# Tuning a nanobody against a Nocardia DUF4440 protein

The target is a DUF4440 domain-containing protein from Nocardia.

Target sequence: METQGFIDEIIDFHVAVTELFAGTAPDRAGAVDALLDRFDPEFTMITPVGGVLTKAGLRNLFQDGFGKTPDLVIDITEIVPIATTATSGLVRYAEFQRAGTDAILRRSTAYFVRAEGRVLWRHLHETFADS

Starting nanobody, numbered sequentially along the chain: QVQLQESGGGLVQAGGSLRLSCAASGRNLGRYNIGWFRQAPGTEREFVAAINWFLGIEYYADSVKGRFTISIDKAKNTVYLQMNSLKPEDTAVYYCAADHFLGTDVKVDYWGQGTQVTVSS

Co-folded model of the target and the binder:
Amino acid sequence: METQGFIDEIIDFHVAVTELFAGTAPDRAGAVDALLDRFDPEFTMITPVGGVLTKAGLRNLFQDGFGKTPDLVIDITEIVPIATTATSGLVRYAEFQRAGTDAILRRSTAYFVRAEGRVLWRHLHETFADS
Amino acid sequence: QVQLQESGGGLVQAGGSLRLSCAASGRNLGRYNIGWFRQAPGTEREFVAAINWFLGIEYYADSVKGRFTISIDKAKNTVYLQMNSLKPEDTAVYYCAADHFLGTDVKVDYWGQGTQVTVSS
């Protein structure tokens, strides 16, 4: 039950972010805010090349990226819960991205917390991978 | 790994336009941002513009916003910098650059050889 909520968020987030970057969300400002509401206020991320990104950095990324990739497809696979409690979860997964002739594979480890019944992204670490 | 070749520099009158090209080759171009820096004599290289190869997100220095446009032709593996409303202070050697991050990175991974842009008054 608690583990499935973390798995569902990984899938649901990537549907929502695909819609944002593809520009199929009906309201740009609303879509950016809704996507950001999935993140804990102290969220941080290690990007695939070792940079550090905060929630403020995510806002800029989503704002600047809205509608820029109309043919984006994201497939999530290899979802493996590593450690879960009633209020937290550490899960790894693979993320395959395609747009036009380009493809990127990432492997990700995400740390989630539950607050007031909601699953929030607390930390994310990603690496590039070869397919 | 990544190789970058600039072209399109030259002499242009103030108010004129010029388009620079950067032909990119190598593996995993989708992992990079490709863009432009410039350097006038006696100054440090400064960021001009960049585009995320995969997501198409564009970044511009404040000094060029509204005048310069960066774009990508993925079929030709080429990044373009359209420079409009050119000013004498735009005179510089323009370098194509590839990096994993845009506008926040201390170190650029790959550089081209540079192309001279000269804007006469």

Every structure and binding outcome here comes from computation, and none from experiment.

## p.Arg31Ser

What happens when a small serine takes the place of Arg31 in the binder's CDR1? Predicted binding is reduced. The arginine rests against target Phe128, hydrogen-bonds to the Ala129 backbone and forms a salt bridge with Asp130. Serine probably lacks the reach and charge for this, and the variant cannot be placed reliably. The starting design remains the incumbent, the best so far.

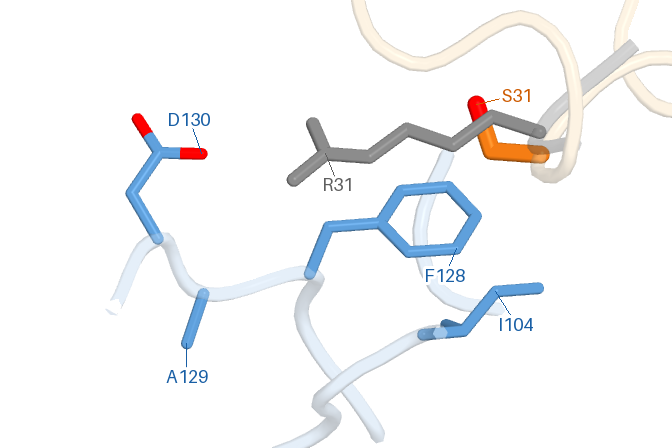
Replacement p.Arg31Ser is shown with the old side chain gray, the new one orange, and target Ile104, Phe128, Ala129 and Asp130 blue. Only one of the repeated predictions is pictured each time, with dashes for its possible hydrogen bonds; the text follows the consensus of the predictions, so the two can differ.

## p.Phe54Tyr

What does adding a hydroxyl to Phe54 in CDR2 do? It reduces predicted binding. The phenylalanine nestles among target Leu72, Gln97, Arg98, Ala99, Asp102, Ala103 and Ile104. With tyrosine the binding mode is uncertain, perhaps because this niche has no room or partner for a hydroxyl.

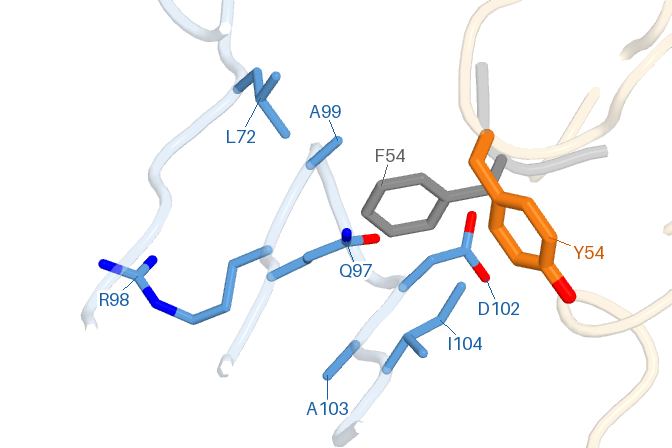
The p.Phe54Tyr variant is overlaid on the incumbent's pose near target Leu72, Gln97 and Ile104.

## p.Arg31His

How does histidine fare at binder position 31? Predicted binding is reduced, and no dependable pose emerges. Shorter than arginine and mostly neutral, histidine is presumably a poor partner for target Asp130.

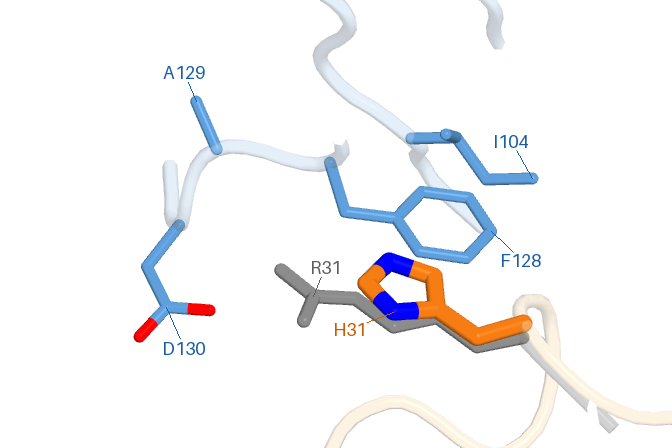
Replacement p.Arg31His appears beside target Phe128, Ala129 and Asp130.

## p.Arg31Val

And a hydrophobic valine at the same position? This too reduces predicted binding and leaves the pose in doubt. Valine cannot form the salt bridge and may be too short to reach target Phe128.

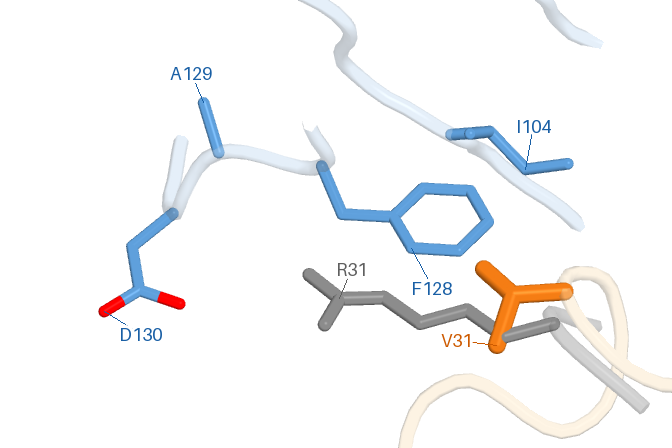
Target Phe128, Ala129 and Asp130 are drawn around p.Arg31Val.

## p.Gly30Ala

What follows from giving CDR1 Gly30 a methyl group? Predicted binding is improved. Glycine only grazes target Ile104, whereas alanine sits against both Ile104 and Asp102, apparently filling a small gap. This variant becomes the incumbent.

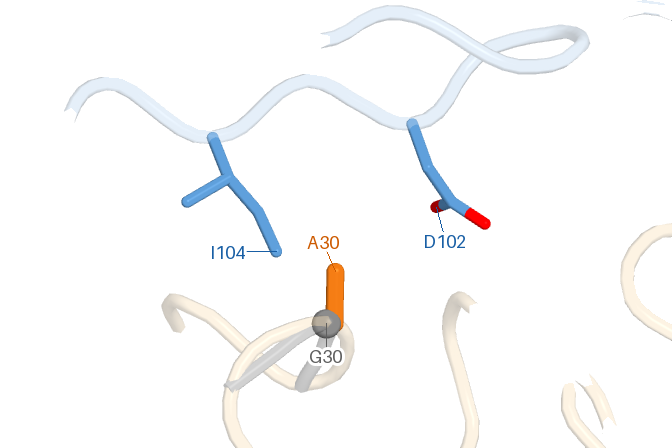
Replacement p.Gly30Ala is shown with target Asp102 and Ile104.

## p.Gly56Leu

How does CDR2 respond to leucine in place of Gly56? Predicted binding improves, and the replacement is kept. Both residues only brush target Lys68, so their own contacts do not explain the gain. Elsewhere, binder Ile57 now leans on Lys68, while binder Phe101 leaves target Gly51. Losing a flexible glycine may settle the loop differently.

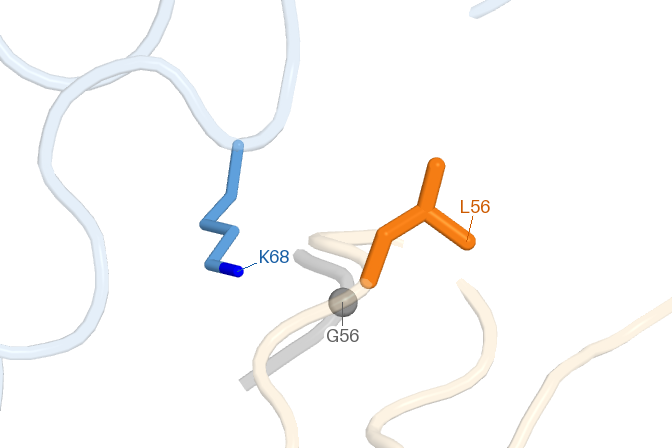
Replacement p.Gly56Leu appears next to target Lys68.

## p.Ile57Leu

Does it matter if CDR2 Ile57 becomes its isomer, leucine? Yes, predicted binding is reduced. Isoleucine lies along target Asp64, Gly65 and Lys68, but leucine keeps only Asp64. Since their sizes match, the position of the branch likely governs the fit.

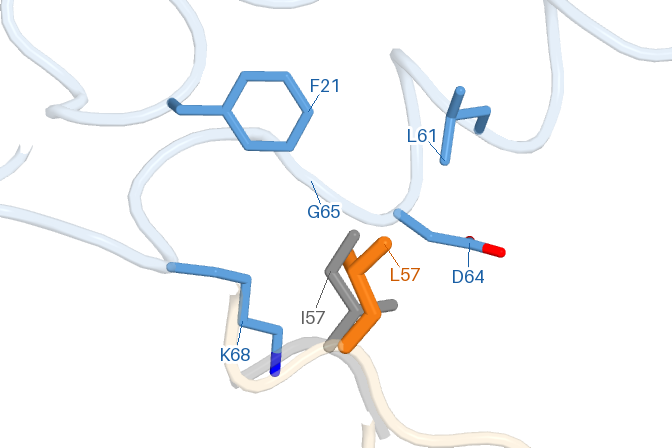
Target Asp64, Gly65 and Lys68 are drawn with p.Ile57Leu.

## p.Ala30Ser and p.Phe54Leu

What if binder Ala30 becomes serine while Phe54 becomes leucine? Predicted binding is greatly reduced. In the incumbent, both residues touch target Asp102 and Ile104, with the ring extending to Leu72 and Gln97 through Ala99. The variant has no trustworthy pose. Losing the broad ring is a plausible cause, but the two replacements cannot be judged separately.

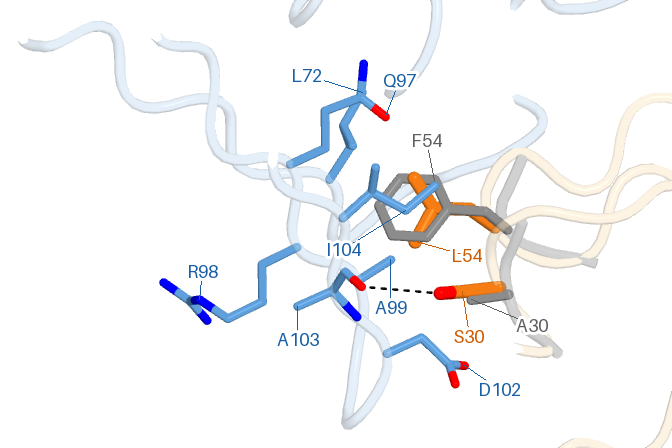
Replacements p.Ala30Ser and p.Phe54Leu are shown near target Leu72, Asp102 and Ile104.

## p.Ile57Pro

What does proline do at binder position 57? It sharply reduces predicted binding, and the nanobody's placement becomes uncertain. Proline removes the branched side chain that meets target Asp64, Gly65 and Lys68, and its constrained backbone may also distort CDR2.

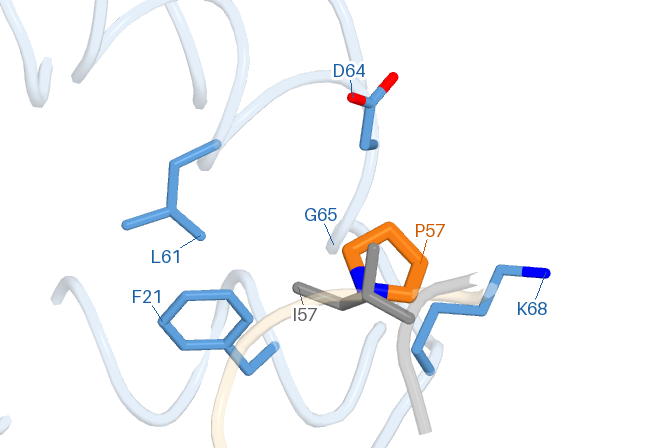
The p.Ile57Pro variant is overlaid on the incumbent's pose beside target Asp64, Gly65 and Lys68.

## p.Arg31Lys

How does lysine, also positively charged, compare with binder Arg31? Predicted binding is greatly reduced. Lysine still meets target Phe128 and pairs with Asp130, although binder Ile57 loses contact with target Lys68. These contacts hardly explain so large a drop, but charge alone seems insufficient, and arginine's flat guanidinium group may matter.

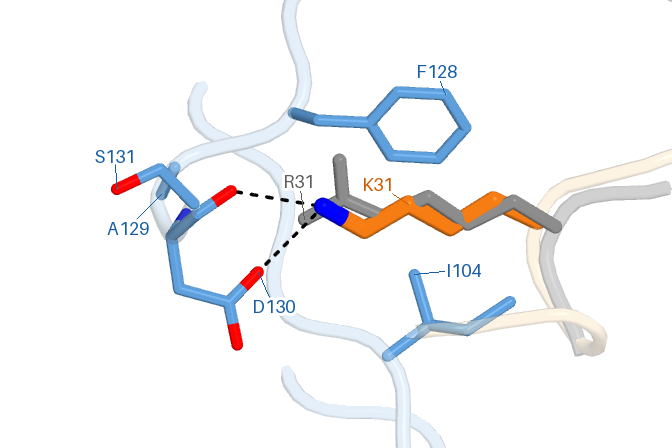
Replacement p.Arg31Lys appears with target Phe128 and Asp130.

## p.Phe54Asn

What comes of putting asparagine at binder position 54? The result is a large reduction in predicted binding, with no reliable pose. A small polar amide probably cannot fill the space the ring occupies between target Leu72 and Ile104.

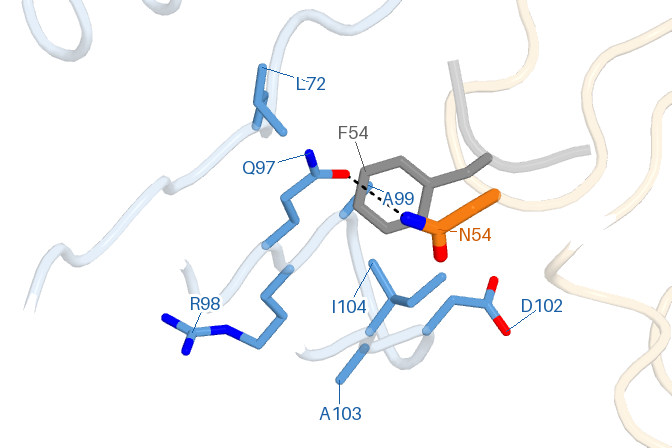
Target Leu72, Gln97, Ala99 and Ile104 are drawn around p.Phe54Asn.

## p.Phe54Tyr and p.Ile57Pro

How do tyrosine at 54 and proline at 57 behave together in CDR2? Predicted binding is greatly reduced, and the arrangement of the complex is unclear. Each replacement is unfavorable without the other, and nothing suggests that they compensate. The pair presumably disturbs both the ring's niche and the contact along target Asp64 and Gly65.

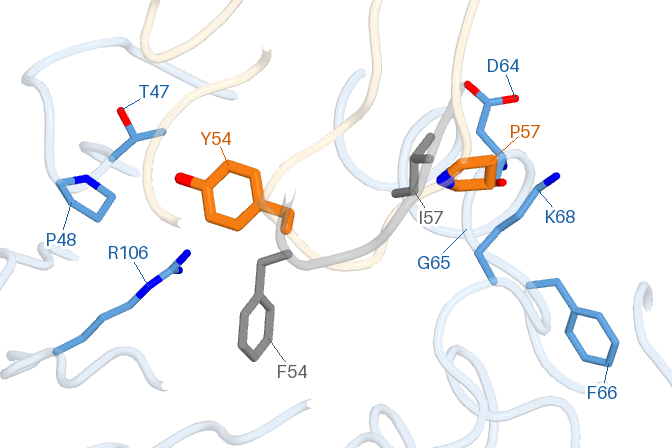
The variant with p.Phe54Tyr and p.Ile57Pro is overlaid on the incumbent's pose, with target Pro48, Asp64, Lys68 and Arg106 among the residues drawn.

## p.Phe54Ile and p.Leu55Ile

What if CDR2 neighbors Phe54 and Leu55 both become isoleucine? Predicted binding is strongly reduced. In the incumbent, Phe54 fills its niche while Leu55 touches target Phe21 and makes a backbone hydrogen bond to Thr69. The variant cannot be positioned with confidence. Hydrophobicity alone seems inadequate here, though either replacement could be responsible.

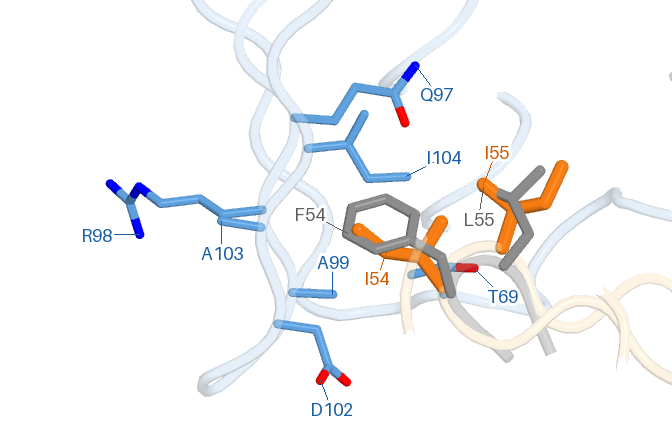
Replacements p.Phe54Ile and p.Leu55Ile are shown near target Thr69, Gln97 and Ile104.

## p.Asn28Arg and p.Thr104Asp

What is the effect of arginine at CDR1 position 28 together with aspartate at CDR3 position 104? Predicted binding is improved, and both enter the incumbent. Neither original residue contacts the target consistently. Arg28 now lies against target Ser131 and hydrogen-bonds to its backbone, while binder Arg31 gains a hydrogen bond to the target's Asp130 backbone. Binder Asp104 finds no lasting partner. The contacts point toward Arg28, but neither replacement is tested alone.

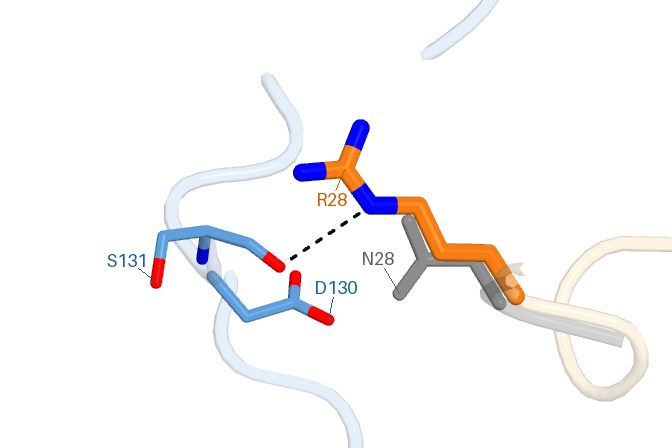
Replacement p.Asn28Arg appears beside target Asp130 and Ser131.

## p.Lys107Arg

What changes when CDR3 Lys107 becomes arginine? Predicted binding improves, so the replacement is carried forward. Lysine has no persistent target contact, while arginine just reaches target Val49. That touch is thin evidence, though the guanidinium group may offer more ways to hydrogen-bond to this loop.

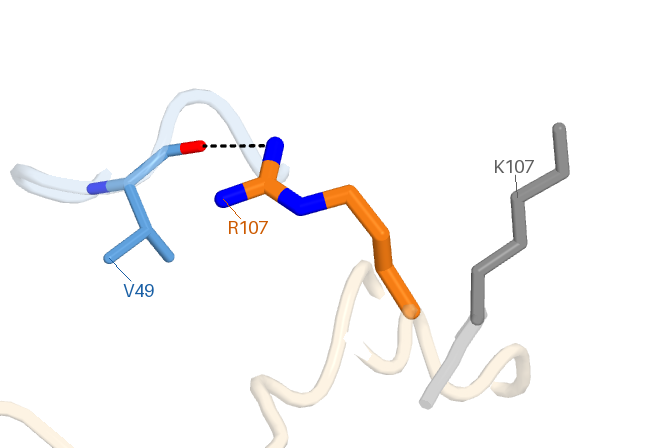
Replacement p.Lys107Arg is shown with target Val49.

## p.Asp99Leu

How does exchanging CDR3 Asp99 for leucine turn out? Predicted binding is improved, and this variant becomes the incumbent. Neither residue holds a contact with the target, so the interface offers no direct explanation. An effect on the shape or charge of CDR3 is possible.

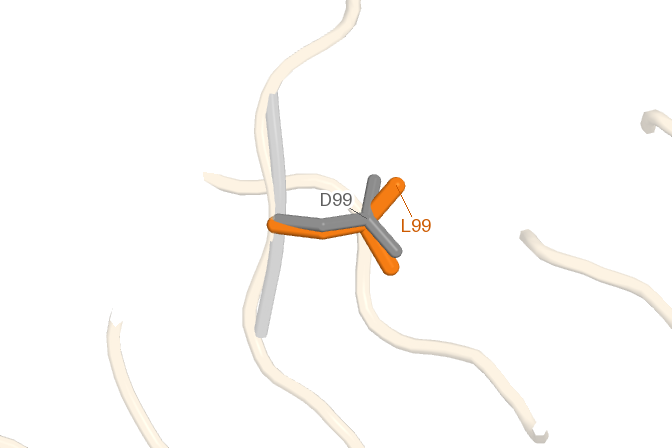
Replacement p.Asp99Leu is shown with no target residue near enough to draw.

## p.Glu58Tyr

What happens with tyrosine in place of CDR2 Glu58? Predicted binding is greatly reduced. Glutamate forms a salt bridge with target Lys68, whereas tyrosine makes no stable contact. Binder Leu55 picks up contact with target Phe21, but this apparently cannot offset the missing charge pair.

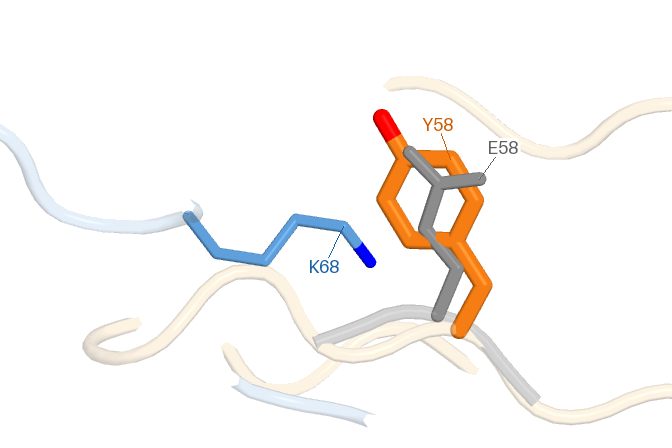
Replacement p.Glu58Tyr appears beside target Lys68.

## What this target wants from a binder

The best design carries p.Asn28Arg, p.Gly30Ala, p.Gly56Leu, p.Asp99Leu, p.Thr104Asp and p.Lys107Arg. Its predicted binding is greatly improved over the start, and its interface is modelled with confidence.

Final sequence: QVQLQESGGGLVQAGGSLRLSCAASGRRLARYNIGWFRQAPGTEREFVAAINWFLLIEYYADSVKGRFTISIDKAKNTVYLQMNSLKPEDTAVYYCAALHFLGDDVRVDYWGQGTQVTVSS

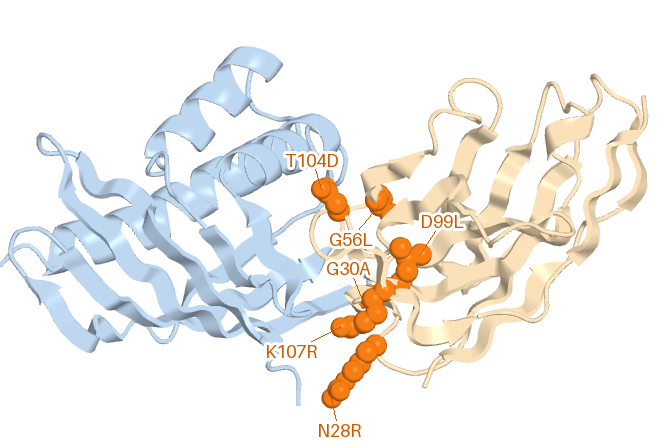
The whole final complex shows the target in pale blue and the binder in pale orange, with side chains that differ from the start as orange spheres.

In CDR1, the predictions favor arginine at 31, against target Phe128 and Asp130, and a small alanine at 30, against target Asp102 and Ile104. In CDR2 they favor a plain phenyl ring at 54 in the niche by target Leu72 and Ile104, isoleucine at 57 along target Asp64, Gly65 and Lys68, and an acidic residue at 58 to pair with Lys68. Binder Trp53 and framework Lys74 make polar contacts with target Asp102, though neither is varied, and binder Leu55 keeps its backbone hydrogen bond to target Thr69.

In the final CDR3, His100 and Leu102 rest on target Val49, Leu102 also meets target Gly51, and Arg107 hydrogen-bonds to the Val49 backbone. The predictions also favor leucines at binder positions 56 and 99 and the Arg28 and Asp104 combination, although none of these holds a steady target contact in the final model.

They disfavor replacing Arg31, even with lysine, putting polar groups at 54, using leucine or proline at 57, and trading Glu58 for tyrosine. Overall, they favor preserving these established contacts and changing positions that have little or no contact to lose.